# Editing a minibinder against a bS18 acetyltransferase

A phenylalanine on a strand of the target, met by side chains from two binder helices, marked the site. The target was [ribosomal protein bS18]-alanine N-acetyltransferase from Bacteria candidate phyla, and the binder had 76 residues and three helices. Nothing was measured: all structures and binding effects were computational predictions.

Target sequence: MLREIIIRPMHIDDLDRVYKLEMKLFPNPWPKSFFENDIRSQDAIAFVVEYQGSIIGYSLSSFVNAGFHITNIAIDKEYQRQGIASTLMQKLENIATENSCHYIYLEVRTNNTAAIDLYKSLGYDILFKRRYYYIDGDDAYVMDKELE

Starting binder: DEEREARLSEAKKKIRAALIRIQEGGSDADVRELFELRISLKHTLAEESKESDPASRRAVRREFREIVAEAVDDFR

Predicted starting complex, target first:
Amino acid sequence: MLREIIIRPMHIDDLDRVYKLEMKLFPNPWPKSFFENDIRSQDAIAFVVEYQGSIIGYSLSSFVNAGFHITNIAIDKEYQRQGIASTLMQKLENIATENSCHYIYLEVRTNNTAAIDLYKSLGYDILFKRRYYYIDGDDAYVMDKELE
Amino acid sequence: DEEREARLSEAKKKIRAALIRIQEGGSDADVRELFELRISLKHTLAEESKESDPASRRAVRREFREIVAEAVDDFR
């Protein structure tokens, strides 16, 4: 288990490093402007995960009506499978609960069984499918968790 | 009672209508509407209970989840 990881707000100075990680991890990376917009938005919660001065993960999320939407979450490949994504997800859920959100939800590719299994272990369930959601034509599951 | 069952049937119908729109190329706004319909249903069930003890809250959540699960079954 890694010690001394830090989850902190994403700042504009992080964007180049975050974007490089996004391009490394995703076949259809989001534009850098999406990350910048979230940093500037009062409805958005954007985090980075630091380890020994390096950014090894990040999340983008926002308050939407009475819900909390996780729009992007990523951990660098070398640091995966060490509970870091679970820790980040739990921090986001605590924020959603502390802000009286009724639910938290996300989209995930239907073939991403590792992510689906992680979210199920955190108490998320598949609610429904969005067909052809991703630009390459892949379907998404919308997964959600009812909050207290 | 028949009035309650009609109300629950209407709630499920609205949820399914939103899901049909989503399947037909719906927007993020349609997804948000679906979640608002679910909150409205949850609120209605909680008000019918009139009790706030832990067992009553668990029963409301159980029934809410059962109704939603039935409504979304064909869309998973």

Each mutant was made from, and compared with, the parent, meaning the best binder so far.

## Alanine in place of Arg76

Alanine in place of the terminal Arg76 was expected to hurt. Arginine had hydrogen-bonded to the backbone of target Ile126, which a methyl group cannot do, and alanine only grazed that region.

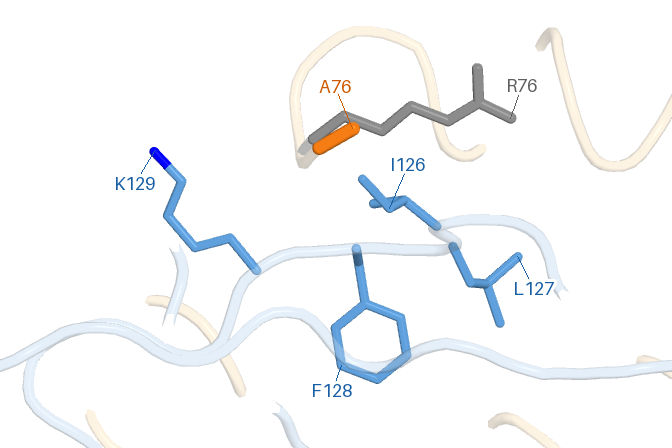
Alanine (orange) in place of Arg76 (gray), with target Ile126, Leu127, Phe128 and Lys129 (blue). Each close-up shows one of several predicted models, with close polar atoms joined by dashes; the text follows the consensus of the predictions, so the two can differ.

## Asparagine in place of Asp28

Little change was predicted for asparagine in place of Asp28, in helix 2. A salt bridge to target Arg130 became a hydrogen bond, apparently an adequate substitute. The parent stayed.

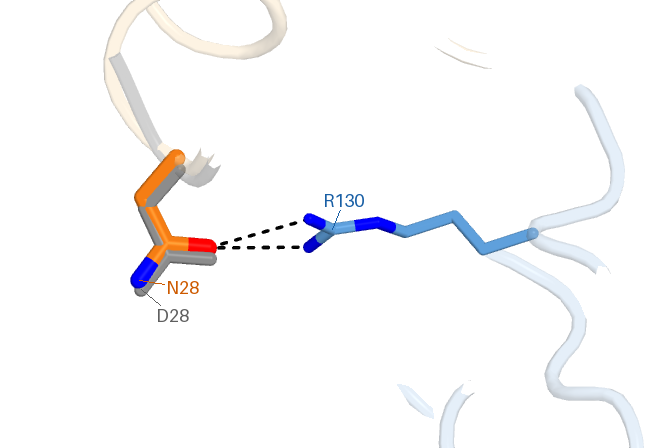
Asparagine in place of Asp28, with target Arg130.

## Glutamate in place of Gln23, methionine in place of Phe35

Together, glutamate at 23 and methionine at 35 were expected to hurt. In helix 1, glutamate turned a hydrogen bond with target Arg131 into packing and a salt bridge. In helix 2, methionine kept the ring's contacts with target Tyr103, Tyr105 and Leu127 and added Phe128, but lost Val142 and Asp144. This mutant could not separate the two effects.

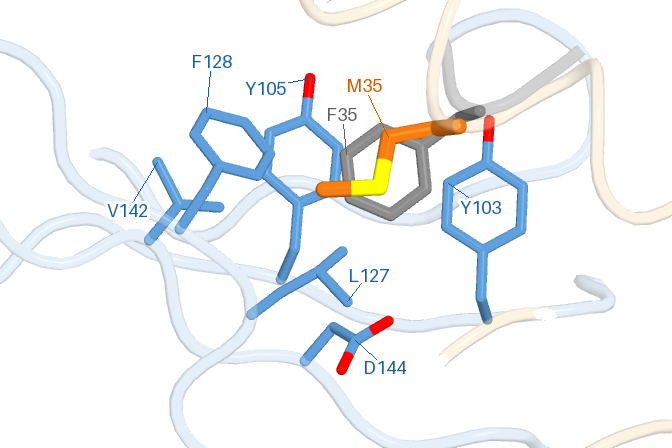
Methionine in place of Phe35, with target Tyr103, Tyr105, Leu127, Phe128, Val142 and Asp144.

## Glycine in place of Lys42

Glycine in place of Lys42, in helix 2, was expected to hurt badly. Lysine had rested against target Glu146 and paired with its charge; the mutant could not be placed reliably on the target. Both the missing salt bridge and glycine's tendency to loosen helices may have contributed.

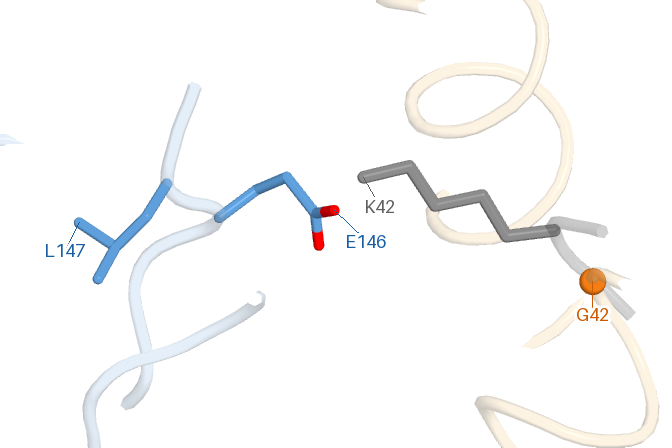
Glycine in place of Lys42, with target Glu146 and Leu147.

## Leucine in place of Arg38

Leucine in place of Arg38 was expected to help, and this mutant became the parent. From helix 2, arginine had packed against target Leu127 and formed a salt bridge with Asp144, whereas leucine only brushed Leu127. The contacts did not explain the gain, though a compact nonpolar side chain may have suited this spot.

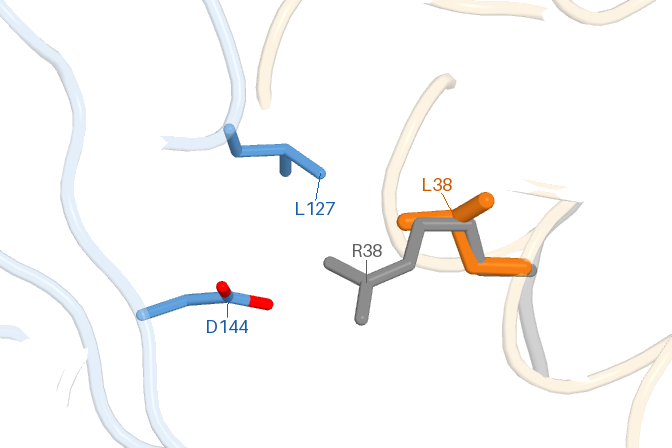
Leucine in place of Arg38, with target Leu127 and Asp144.

## Valine in place of Leu34

Valine in place of Leu34, in helix 2, was expected to help and was carried forward. Both side chains lay against target Phe128. Binder Phe35 regained contact with target Val142, and binder Asp28 lost a like-charge approach to target Glu107 that had arrived with Leu38. The smaller residue perhaps let the helix settle better.

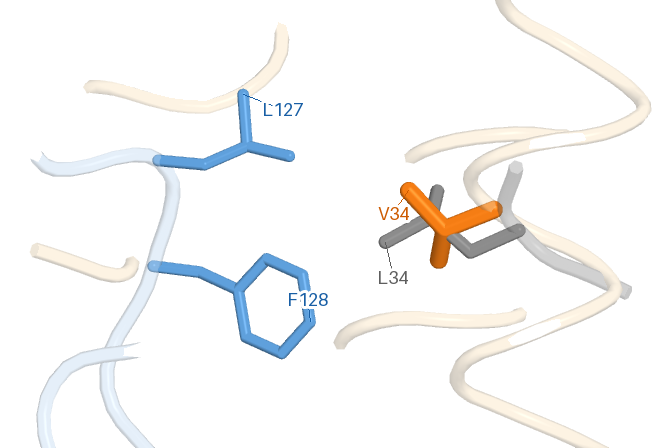
Valine in place of Leu34, with target Leu127 and Phe128.

## Leucine in place of both Glu63 and Arg76

With leucines at 63 and 76, the prediction hardly moved, and the parent was retained. Position 63, in helix 3, had no lasting target contact either way. Arg76 by now only skimmed target Ile126 through Lys129 and Tyr141, and leucine did much the same, suggesting that the positive charge was dispensable.

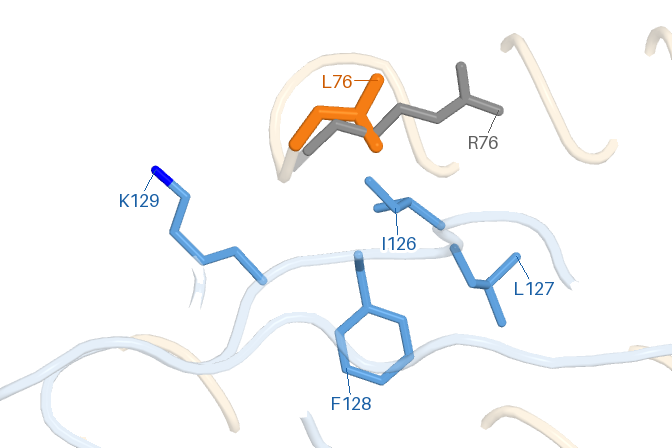
Leucine in place of Arg76, with target Ile126 through Lys129.

## Glutamate in place of Arg76

Glutamate in place of Arg76 was expected to hurt greatly. Arginine's light contacts disappeared, as did the backbone hydrogen bond between binder Phe75 and target Lys129. An acid beside the terminal carboxylate may have displaced the tail.

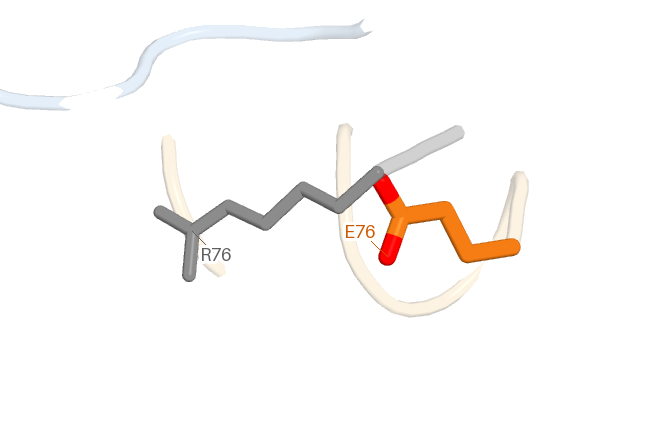
Glutamate in place of Arg76, with the old binder laid onto the new pose and no target residue near enough to draw.

## Isoleucine in place of Val72

In helix 3, isoleucine in place of Val72 was expected to hurt. It packed against target Leu127, which valine only grazed in the parent. More contact thus came with a poorer prediction, for no evident reason.

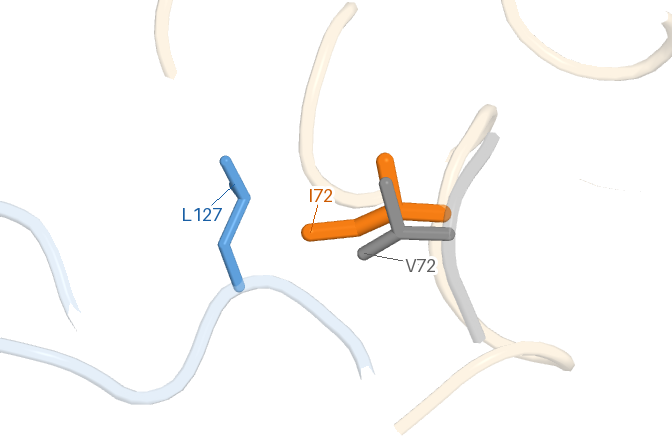
Isoleucine in place of Val72, with target Leu127.

## Isoleucine in place of Leu19, leucine in place of Val34

Pairing isoleucine at 19, in helix 1, with a return to leucine at 34 was expected to hurt. Both positions still met target Phe128, but binder Val31 moved from target Phe128 and Arg130 to Tyr105, and binder Phe35 lost target Val142. This agreed with the earlier preference for valine, although isoleucine's share was unknown.

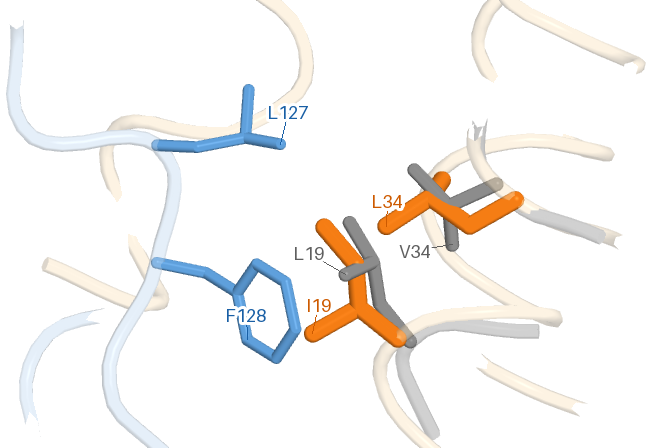
Leucine in place of Val34 and isoleucine in place of Leu19, with target Leu127 and Phe128.

## Tryptophan in place of Leu38

Tryptophan in place of Leu38 was expected to hurt severely. Leucine sat against target Leu127 in this parent, while tryptophan merely brushed target Glu146. Binder Lys42 lost its packing on that glutamate, binder Arg65 its salt bridge to it, and binder Phe75 its backbone bond. The large ring probably shifted the binder.

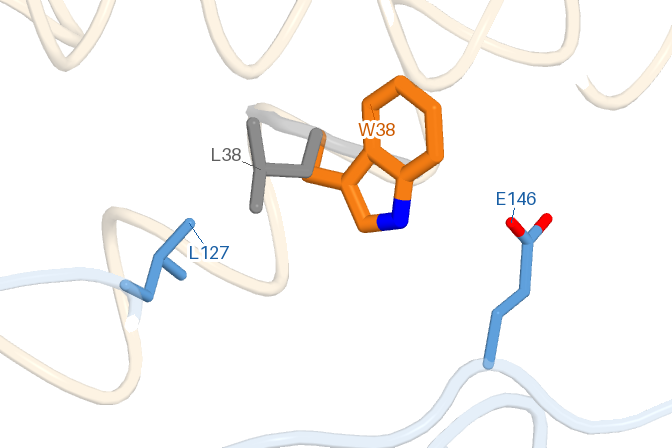
Tryptophan in place of Leu38, with target Leu127 and Glu146.

## Methionine in place of Phe64, histidine in place of Arg65

Methionine at 64 and histidine at 65, both in helix 3, were expected to hurt a great deal. Methionine lost the ring's faint contact with target Glu146, and histidine traded arginine's salt bridge there for packing against target Leu127. The backbone bond of binder Phe75 vanished again. New salt bridges from binder Arg61 to target Asp125 and Asp144 evidently did not compensate.

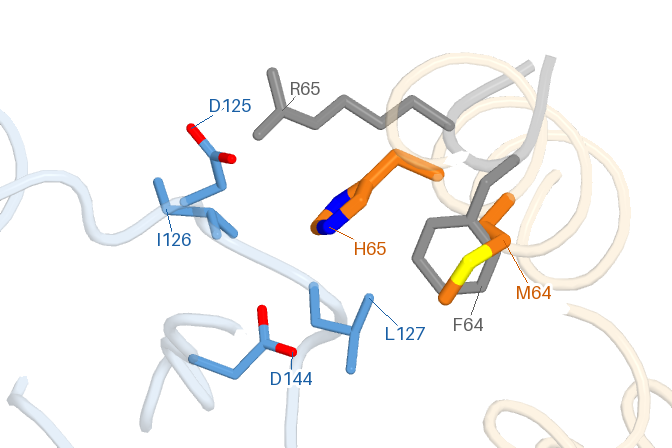
Histidine in place of Arg65 and methionine in place of Phe64, with target Asp125, Ile126, Leu127 and Asp144 and the old binder laid onto the new pose.

## Asparagine in place of Gln23

Asparagine in place of Gln23 was predicted to be neutral and was not kept. The shorter amide packed against target Arg131, which glutamine had scarcely reached in this parent, but the contact seemed to add little.

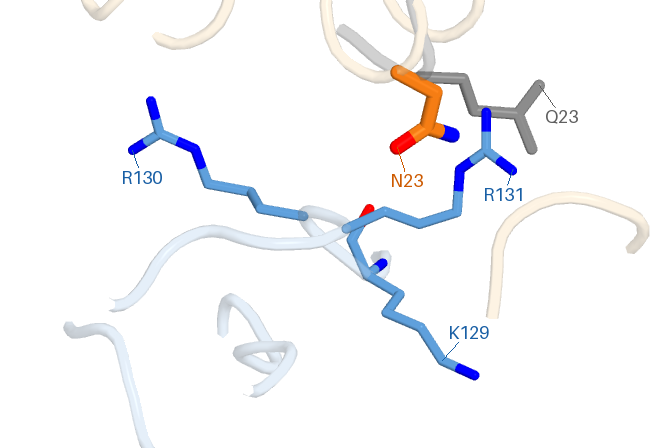
Asparagine in place of Gln23, with target Lys129, Arg130 and Arg131.

## Glutamate in place of Ala55

No real difference was expected from glutamate in place of Ala55, and the parent stood. Neither side chain at this helix 3 position engaged the target consistently.

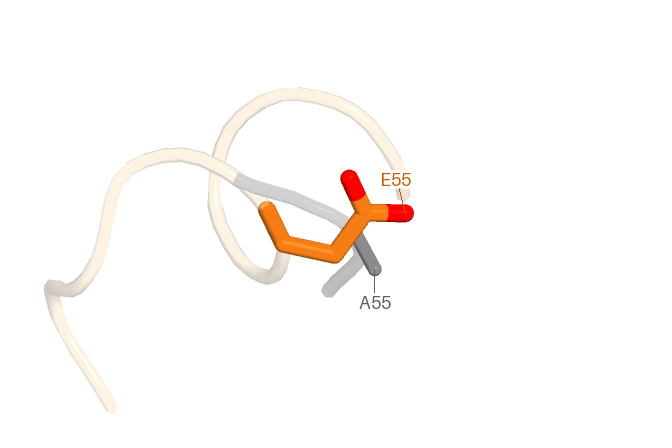
Glutamate in place of Ala55, with no target residue near enough to draw.

## Asparagine in place of Gly26, alanine in place of Arg32

Asparagine at 26 and alanine at 32 were jointly expected to help, and both passed into the parent. The loop glycine had only grazed target Arg130. Asparagine hydrogen-bonded to it through both backbone and side chain, and also to the backbone of target Arg131. In helix 2, alanine gave up most of arginine's contact with target Val64. Binder Glu36 and Leu38 gained packing on target Asn65 and Tyr103, respectively, while binder Asp28 again neared target Glu107. The hydrogen bonds were a plausible cause, but neither edit was tried alone.

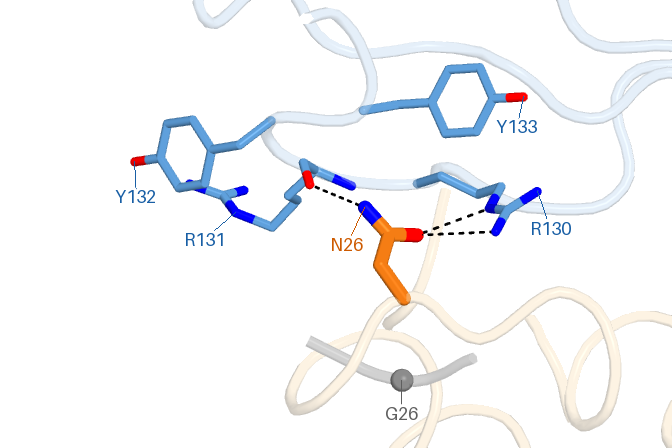
Asparagine in place of Gly26, with target Arg130, Arg131, Tyr132 and Tyr133.

## Serine in place of Ile39

Serine in place of Ile39, in helix 2, was expected neither to help nor to hurt, so isoleucine stayed. Packing against target His102 and Tyr103 gave way to a hydrogen bond with His102, and binder Glu36 gained one with Tyr103. Polar contacts may have offset the lost packing.

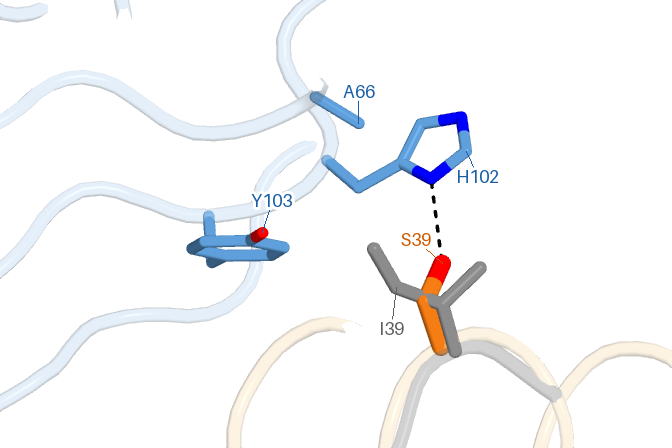
Serine in place of Ile39, with target Ala66, His102 and Tyr103.

## Methionine in place of Phe35

On its own, methionine in place of Phe35 was expected to hurt. It retained target Tyr103, Tyr105, Leu127 and Asp144 but missed Val142. A flexible chain probably filled this tyrosine-lined patch less well than a flat ring.

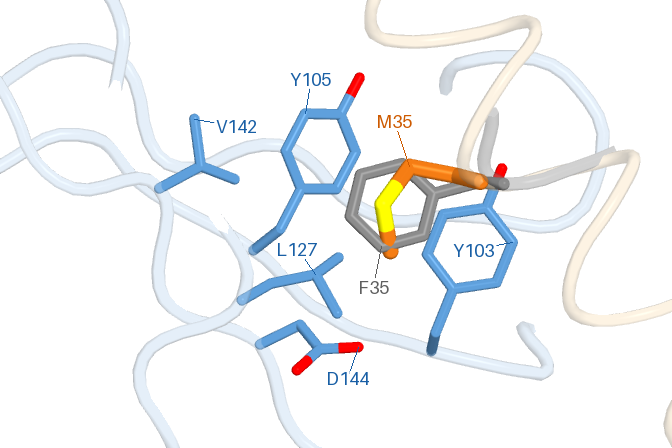
Methionine in place of Phe35, with target Tyr103, Tyr105, Leu127, Val142 and Asp144.

## Methionine in place of Phe35, glutamate in place of Ala59

Combined with glutamate at 59, methionine at 35 was again expected to hurt. Position 59, in helix 3, made no stable target contact before or after. Methionine once more missed target Val142 and, given its result alone, was the likelier cause.

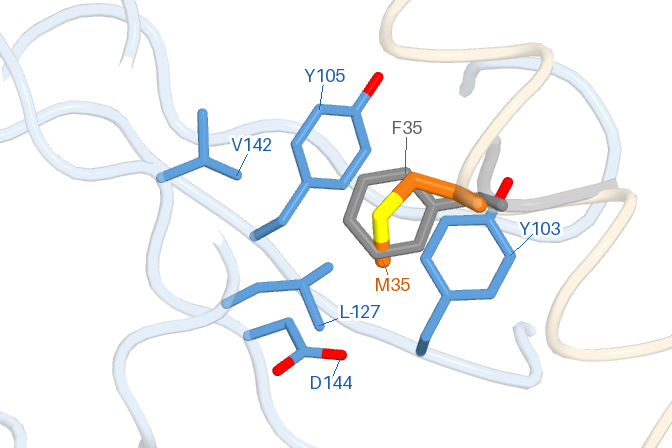
Methionine in place of Phe35 in the double mutant, with target Tyr103, Tyr105, Leu127, Val142 and Asp144.

## The final design and the target's preferences

The best design carried asparagine in place of Gly26, alanine in place of Arg32, valine in place of Leu34 and leucine in place of Arg38. Together these edits were expected to help greatly relative to the start, and the interface was predicted with confidence.

Final binder: DEEREARLSEAKKKIRAALIRIQEGNSDADVAEVFELLISLKHTLAEESKESDPASRRAVRREFREIVAEAVDDFR

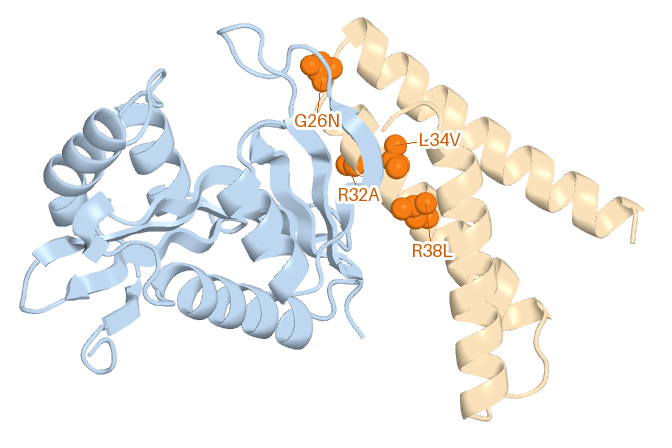
The final complex, with the target pale blue, the binder pale orange and side chains that differ from the start as orange spheres.

The predictions favored a nonpolar center of carefully sized side chains. Binder Leu19, Ile22 and Val31 covered target Phe128, while an aromatic ring at binder position 35 spanned target Tyr103, Tyr105, Leu127, Val142 and Asp144. Nearby on the binder, valine was preferred to leucine at 34, and leucine to arginine or tryptophan at 38.

Around that center, they favored polar anchors: binder Asn26, introduced together with Ala32, at target Arg130 and Arg131; binder Lys42 at target Glu146; and the backbone of binder Phe75 at target Lys129. Binder position 28 accepted aspartate or asparagine, and 39 isoleucine or serine.

The predictions argued against methionine at 35, glycine at 42, extra bulk at 38 or 72, alanine or glutamate at 76, and the methionine and histidine pair at 64 and 65. They also favored leaving the binder's tail in place, since loss of the Phe75 backbone bond repeatedly accompanied a large predicted setback.